# Nanobody mutations at the interface with a bS18 acetyltransferase

The target is the [ribosomal protein bS18]-alanine N-acetyltransferase from Mycoplasmatota, an enzyme that acetylates the N-terminus of a ribosomal protein. The sequence used may represent only one domain.

Target sequence: MIRLMTTKDIKAVVLLEEEAFSESLGYDFIEKEIKEHPFAYYYVLEENHEIKGYIGLWINDEVGQVVNFLVKKAYQRLGFGKELLTYAMGVFKEHRVGVITLEVRESNHKAISLYESFGFHQSHKRKNYYKDEDALVLLWRD

The binder is a 114-residue nanobody (VHH), numbered sequentially rather than by an antibody scheme.

Starting sequence: QVQLVETGGGLVQPGGSLRLSCTASGFDIEEDNMTWYRQAPGKQRELVAVIFSILDATNYTDSVRGRFTISRDNTKNMVYLQMNSLKPEDTAVYYCNVYRSKSWGQGTQVTVSS

Backbone model:
């Protein structure tokens, strides 16, 4: 089940980020995103009372961004990434978004393939966007 | 190293205007979502305005919408905040930043009082 993230979810989300990346955006950052930022839309995937992934969106008029996207490593390749992204594309459509961007590690071939299957195309690179790696900027247009 | 330096703050009467500037060095702002935040004494830092890297789309908190305008000049690597119809509740230290950065500059003080 995919639903809006609440403050009760934040500790679990921080743990997921630490498992995946050895660091996290942090409790305070995520709390401000969901409580204070009118353009931020965060959703969790919850199955069997466990947060298995989440997706964070920024939406402003015709512009959308996927600002974070994570599925717990133990549950990858079970289609949860596709479920979250399908849901997010529906949210973008509901808000009449005409262009969507995101950044992804150049080495993350699985995520790139998933995004491309939803109609995203590679646009350009941002050098050293991640501490240890370049980012690909992917673009979707209506 | 990436640096962001805020200038243009000062003392102004209610109803007045100020233009804040943010000079970036060590990276090009064109690729980033750039933001203005503010922090009043005893309060948490809050978002004021954002300008997106794509289409220069903008958004604002409700308390400043219609009064403040964020803009940027990519050739000068600068971000601006035009603040009109200033109110005492706009009194704060103003910071610019790249979205998601945890590193903050000194900011620039804006004081709105009679």
């Amino acid at each position: 089940m995919i639903r809006l993230m609440t403050t009760k979810d934040i500790k679990a989300v921080v743990l997921l980020e630490e498992e995946a990346f050895s660091e996290s955006l942090g409790y305070d950052f995520i709390e401000k995103e969901i409580k204070e930022h009118p353009f931020a839309y965060y959703y969790v995937l919850e199955e069997n009372h466990e947060i298995k992934g989440y997706i964070g969106l920024w939406i402003n008029d015709e512009v959308g961004q996927v600002v974070n996207f994570l599925v717990k490593k133990a549950y990858q390749r079970l289609g949860f990434g596709k479920e979250l992204l399908t849901y997010a594309m529906g949210v973008f459509k509901e808000h009449r978004v005409g262009v969507i961007t995101l950044e992804v590690r150049e080495s993350n071939h699985k995520a790139i393939s998933l995004y491309e299957s939803f109609g995203f195309h590679q646009s350009h690179k941002r050098k050293n966007y991640y501490k240890d790696e370049d980012a690909l900027v992917l673009l979707w247009r209506d | 190293q990436v640096q962001l330096v805020e200038t243009g703050g000062g003392l102004v009467q209610p109803g007045g205007s100020l233009r804040l500037s943010c000079t970036a060095s060590g990276f090009d702002i064109e690729e980033d979502n750039m933001t203005w935040y503010r922090q009043a004494p005893g309060k948490q830092r809050e978002l004021v305005a954002v300008i997106f890297s794509i289409l220069d789309a903008t958004n604002y908190t409700d308390s400043v919408r219609g009064r403040f305008t964020i803009s940027r000049d990519n050739t000068k690597n600068m971000v601006y905040l035009q603040m009109n119809s200033l109110k005492p509740e706009d009194t704060a230290v103003y910071y610019c930043n790249v979205y998601r950065s945890k590193s903050w500059g000194q900011g620039t003080q804006v004081t709105v009082s009679s």

The target site spans strand residues such as Trp58, Gln65 and Arg126, helical residues including Phe29 and Glu33, and loop residues such as Phe39 and Asn60. All structures and binding changes described here are computational predictions, not experimental observations. Each design is made from the best one so far, the incumbent, and compared with it.

## CDR1, CDR2 and CDR3 around target Trp58

The first design carries Asn33→Tyr in CDR1, where the asparagine lies against target Trp58 and hydrogen-bonds to target Gln65. It ranks lower than the starting sequence. The model cannot place the complex reliably, perhaps because tyrosine is too large to reproduce that short polar contact.

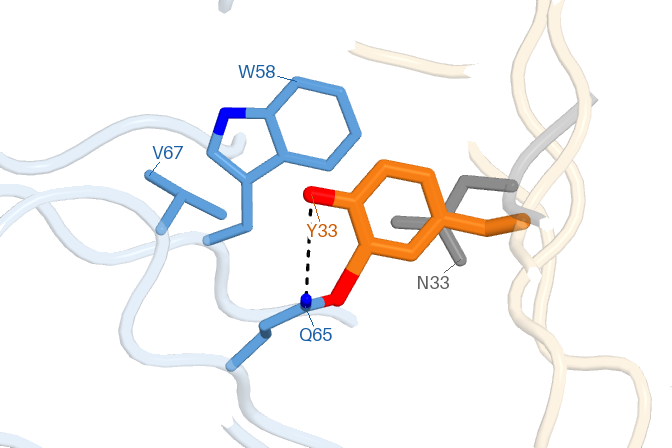
Asn33→Tyr near target Trp58, Gln65 and Val67, with the old side chain in gray, the new one in orange and target residues in blue. In every panel, a dashed line is a polar contact in that particular model; a bond that most other predictions lack is treated as absent in the text.

Tyr99→Gly removes a CDR3 side chain that contacts target Phe29 and Trp58 and hydrogen-bonds to Glu33. This design underperforms in silico, and the starting sequence remains the incumbent. Its binding geometry is uncertain, but glycine can supply neither the ring packing nor the side-chain hydrogen bond, and may also loosen the loop.

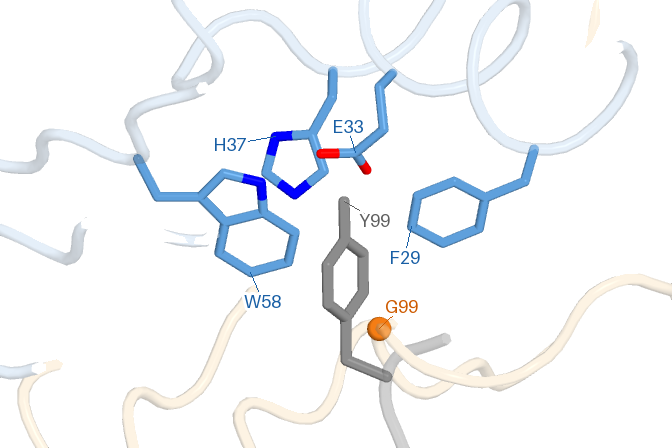
Tyr99→Gly beside target Phe29, Glu33, His37 and Trp58.

Val50→Leu + Tyr99→Arg replaces the same tyrosine along with a CDR2 valine that rests on target Phe39 and Trp58. The pair comes out ahead in the prediction and becomes the incumbent. Arg99 retains the contacts with target Phe29 and Trp58, reaches Val67, forms a salt bridge with Glu33 and hydrogen-bonds to Tyr42 and Asn68. Leu50 keeps only target Phe39. Arginine plausibly suits this spot because its long stem covers nonpolar surface while its charged tip meets polar partners, although neither mutation is tested alone.

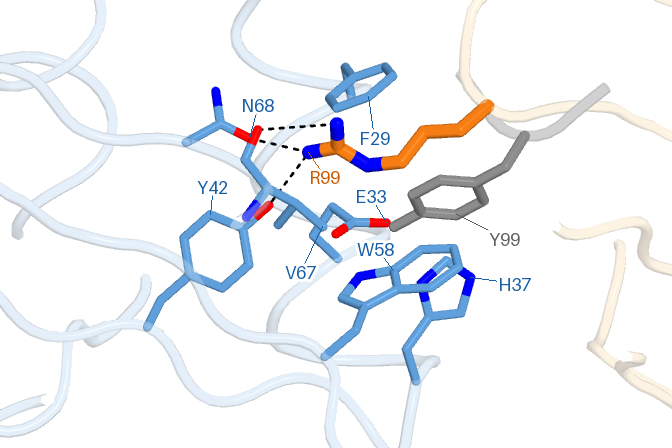
Tyr99→Arg among target Phe29, Glu33, Tyr42, Trp58, Val67 and Asn68.

In CDR2, Phe52→Val + Ala57→Leu exchanges a ring that covers target Trp58, Asn60, Val63 and Gln65, and a methyl group that only grazes Asn60 and Val63. The design ranks far lower and is discarded. No dependable complex emerges, so lost packing at binder position 52 cannot be distinguished from crowding at 57.

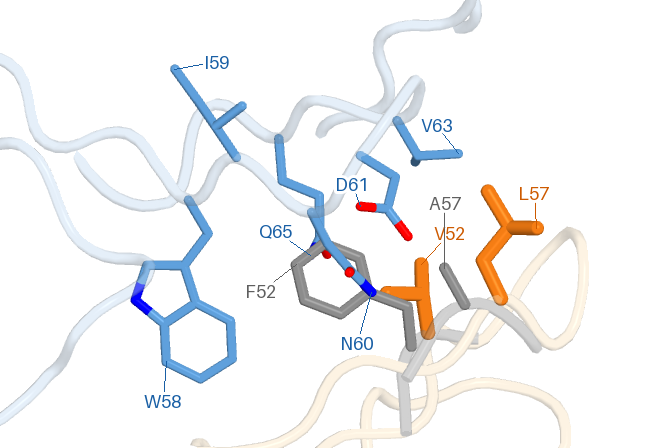
Phe52→Val + Ala57→Leu near target Trp58, Asn60, Val63 and Gln65.

## The target strands from Gln65 to Arg126

Glu31→Phe + Asp32→Leu alters neighboring acidic residues in CDR1. Glu31 hydrogen-bonds to target His124, lies against both His124 and Arg126, and makes a backbone hydrogen bond to the latter; Asp32 forms a salt bridge with that arginine. The result falls far behind the incumbent in the prediction. Its placement is unresolved, but hydrophobic side chains are probably poor replacements for carboxylates facing a basic patch.

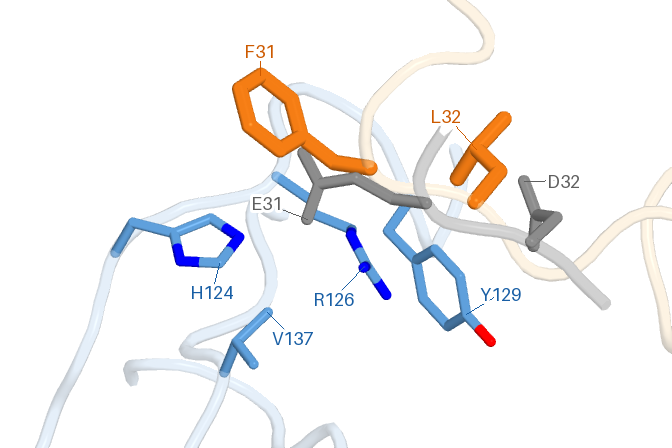
Glu31→Phe + Asp32→Leu beside target His124, Arg126 and Tyr129.

Asn33→Tyr + Ile54→Asn changes the asparagine at target Trp58 and Gln65, plus a CDR2 isoleucine that touches target Val63, Gln65 and Thr101. It underperforms by a wide margin in silico and is dropped. The model again finds no trustworthy arrangement. Tyr33 already ranks lower on its own in the starting sequence, so the loss cannot be assigned to Asn54.

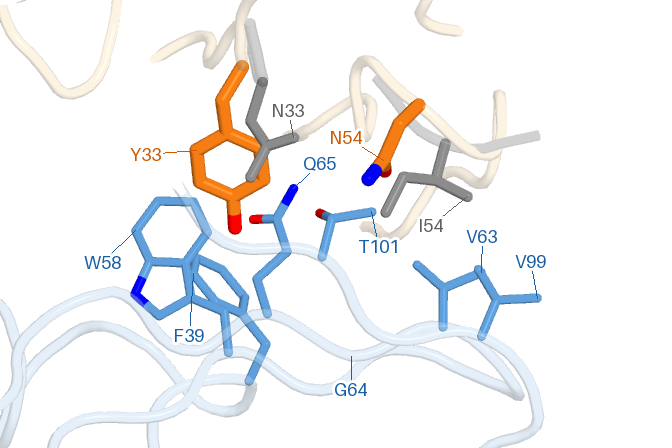
Asn33→Tyr + Ile54→Asn, laid onto the earlier design's pose, with target Trp58, Val63, Gln65 and Thr101.

Ser53→Leu replaces a CDR2 serine that makes only marginal contact with target Gln65. This design ranks lower, leaving the incumbent unchanged. Leu53 finds no consistent partner, and binder Glu31 loses its contacts with target His124 and its packing against Arg126. Although binder Leu47 and Asn59 regain target His37 and Phe39, respectively, the leucine may shift the loops without adding useful surface.

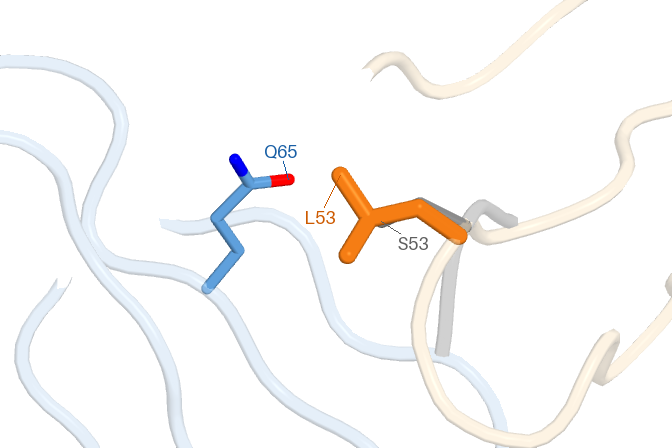
Ser53→Leu next to target Gln65.

## CDR2 along target Phe39, Asn60 and Val63

Leu50→Val + Phe52→Val restores the original residue at binder position 50, where leucine touches target Phe39, and removes the ring spanning target Trp58, Asn60, Val63 and Gln65. It outperforms the incumbent in silico and takes its place. Val50 contacts both target Phe39 and Trp58, while Val52 keeps Trp58 and Asn60. Binder Arg45 gains a salt bridge with target Glu36, binder Leu47 meets target His37, and binder Ala57 meets target Val63. The smaller pair may let the nanobody seat more closely. Val52 is evidently acceptable here, which suggests that its earlier poor showing involves Leu57 or the combination with Leu50.

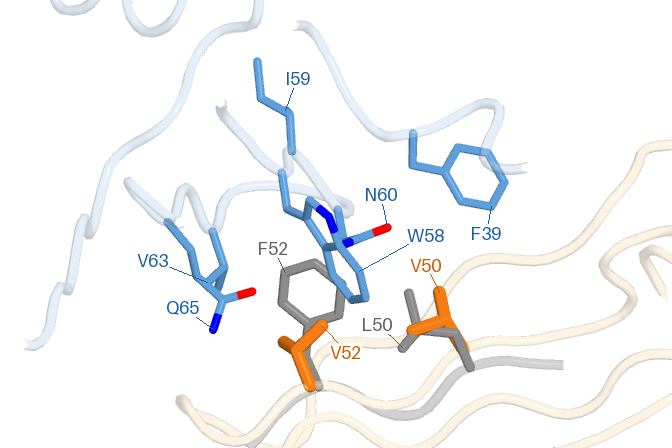
Leu50→Val + Phe52→Val against target Phe39, Trp58, Asn60 and Gln65.

Ala57→Tyr enlarges the residue that now rests on target Val63. The design comes out far behind in the prediction and is not kept. Tyr57 still touches only that valine, and the salt bridge from binder Arg45 to target Glu36 disappears. Bulk here may tilt the nanobody, an interpretation that also fits the Leu57 design.

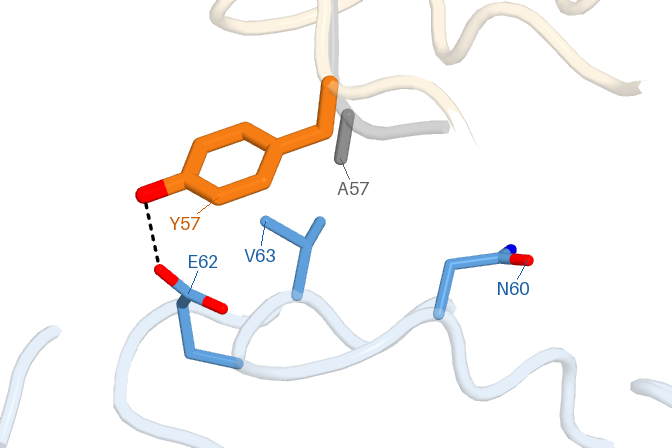
Ala57→Tyr near target Asn60, Glu62 and Val63.

Asn59→His + Arg100→Val alters a CDR2 asparagine that contacts target Phe39 and Asn60, hydrogen-bonding to the latter, and a CDR3 arginine that now lies along target Tyr129. The incumbent stays, as this pair ranks much lower. His59 keeps target Phe39 but loses Asn60, and Val100 scarcely reaches target Tyr129. Either the missing hydrogen bond or the shortened side chain could be responsible.

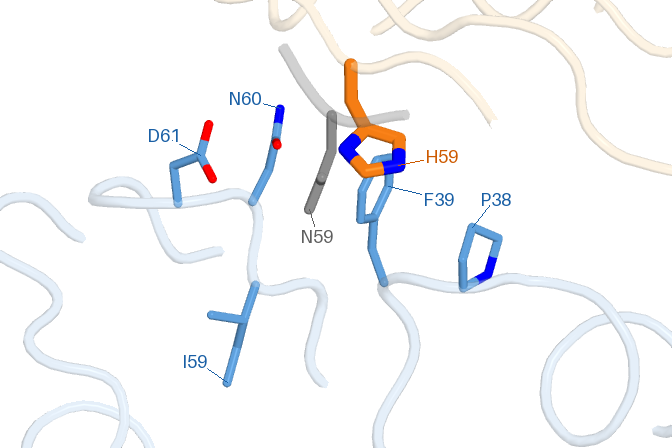
Asn59→His beside target Pro38, Phe39 and Asn60.

Glu31→Ala + Asn59→Met changes the same asparagine together with the glutamate that hydrogen-bonds to target His124 and now also forms a salt bridge with Arg126. This design underperforms heavily in silico and is set aside. Met59 contacts target Phe39, Trp58 and Asn60 without a hydrogen bond, while Ala31 only brushes target Arg126 and Tyr129. Salt bridges from binder Asp32 and Arg45 vanish too. New backbone hydrogen bonds from binder Glu30 and Ser53 to target Arg126 and the added packing apparently do not offset these polar losses.

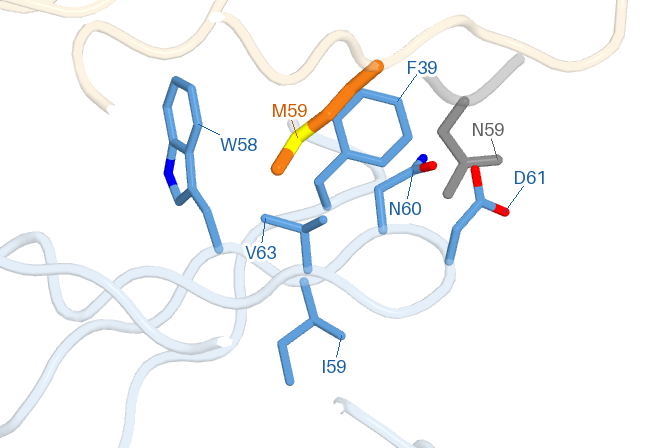
Asn59→Met near target Phe39, Trp58 and Asn60.

Ile54→Thr substitutes a CDR2 residue that sits against target Val63 and Thr101. The design ranks higher and becomes the incumbent. Thr54 preserves both contacts and adds a hydrogen bond to target Thr101. Threonine shares isoleucine's β-branched shape, so it probably fits the same space while offering a hydroxyl to a polar neighbor.

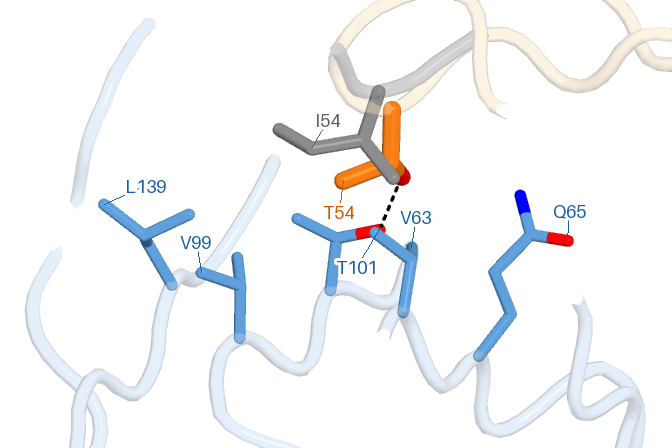
Ile54→Thr among target Val63, Gln65, Val99 and Thr101.

## CDR3 and the surface around target Glu33

Thr35→Tyr + Arg99→Met replaces a CDR1 threonine in slight contact with target His37 and Trp58, and the arginine that links target Glu33, Tyr42 and Asn68 while covering Phe29, Trp58 and Val67. In the prediction it trails far behind the incumbent, which is retained. The complex is not reliably defined. Methionine has length but lacks arginine's charge and hydrogen-bond donors, and Tyr35 may add crowding.

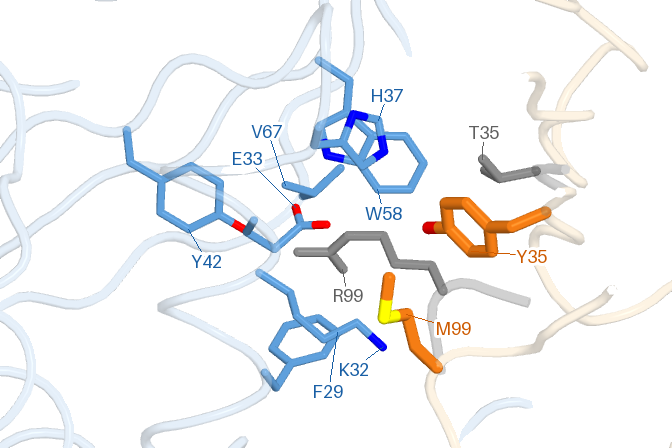
Thr35→Tyr + Arg99→Met near target Phe29, Glu33, His37, Tyr42 and Trp58.

Arg99→Met + Lys102→Trp changes that arginine along with a CDR3 lysine that touches target Leu25 and hydrogen-bonds to the backbone of Ser24 and Leu25. This pair ranks far lower and is not carried forward. With no credible docked structure, the cause is uncertain, but both mutations remove a positive group that had polar partners on the target.

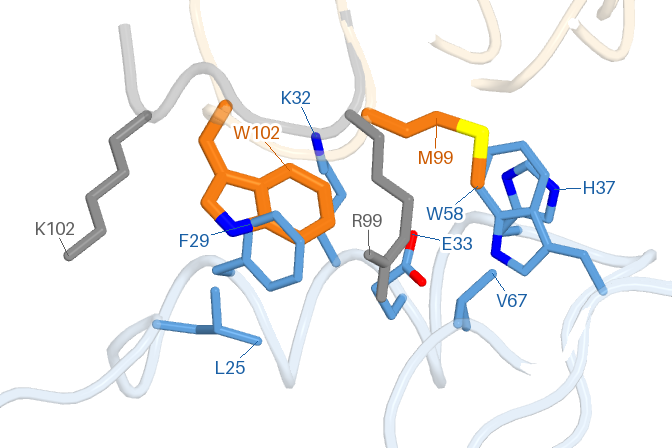
Arg99→Met + Lys102→Trp, laid onto the earlier design's pose, with target Leu25, Phe29, Glu33 and Trp58.

Arg99→Val + Arg100→Ile replaces the arginine paired with target Glu33 and its neighbor, which lies against target Tyr129 and hydrogen-bonds to its backbone. The design strongly underperforms the incumbent in silico. Its orientation on the target is undetermined; short hydrophobic side chains presumably lack the reach and polarity these contacts require. Every replacement of Arg99 accompanies another mutation, so its individual contribution remains an inference.

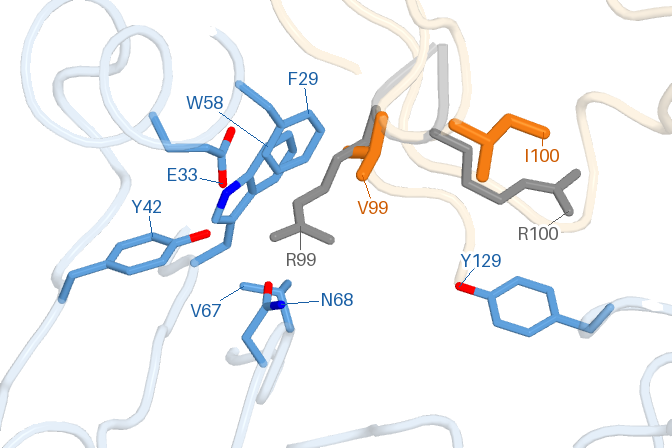
Arg99→Val + Arg100→Ile, laid onto the earlier design's pose, with target Phe29, Glu33, Tyr42, Asn68 and Tyr129.

## The resulting interface

The best design overall carries Phe52→Val + Ile54→Thr + Tyr99→Arg, with position 50 back at valine. It ranks far higher than the starting nanobody, and its interface is predicted with confidence.

Final sequence: QVQLVETGGGLVQPGGSLRLSCTASGFDIEEDNMTWYRQAPGKQRELVAVIVSTLDATNYTDSVRGRFTISRDNTKNMVYLQMNSLKPEDTAVYYCNVRRSKSWGQGTQVTVSS

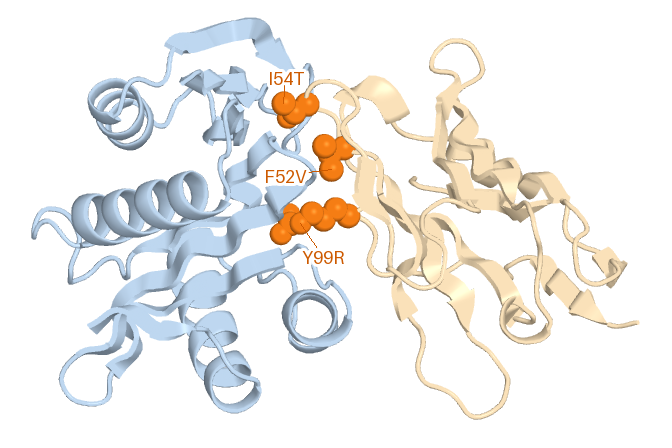
The whole final complex, with the target in pale blue, the binder in pale orange and side chains that differ from the start as orange spheres.

The predictions favor a long, positive side chain at binder position 99, where arginine covers target Phe29 and Trp58 and engages Glu33, Tyr42 and Asn68. Binder Arg100 and Lys102 flank it with hydrogen bonds to the target backbone, and framework Arg45 pairs with target Glu36.

In CDR2, the model prefers compact residues: valines at 50 and 52 against target Trp58, serine at 53, alanine at 57 beside target Val63, and threonine at 54 for its hydroxyl near target Thr101. The higher-ranking designs also keep Asn33 and Asn59 as partners for target Gln65 and Asn60, and acidic CDR1 residues near target Arg126, although several of these preferences rest on paired mutations. The predictions argue against bulk at binder positions 33, 53 and 57, against glycine at 99, and against trading charged or hydrogen-bonded contacts for purely hydrophobic ones.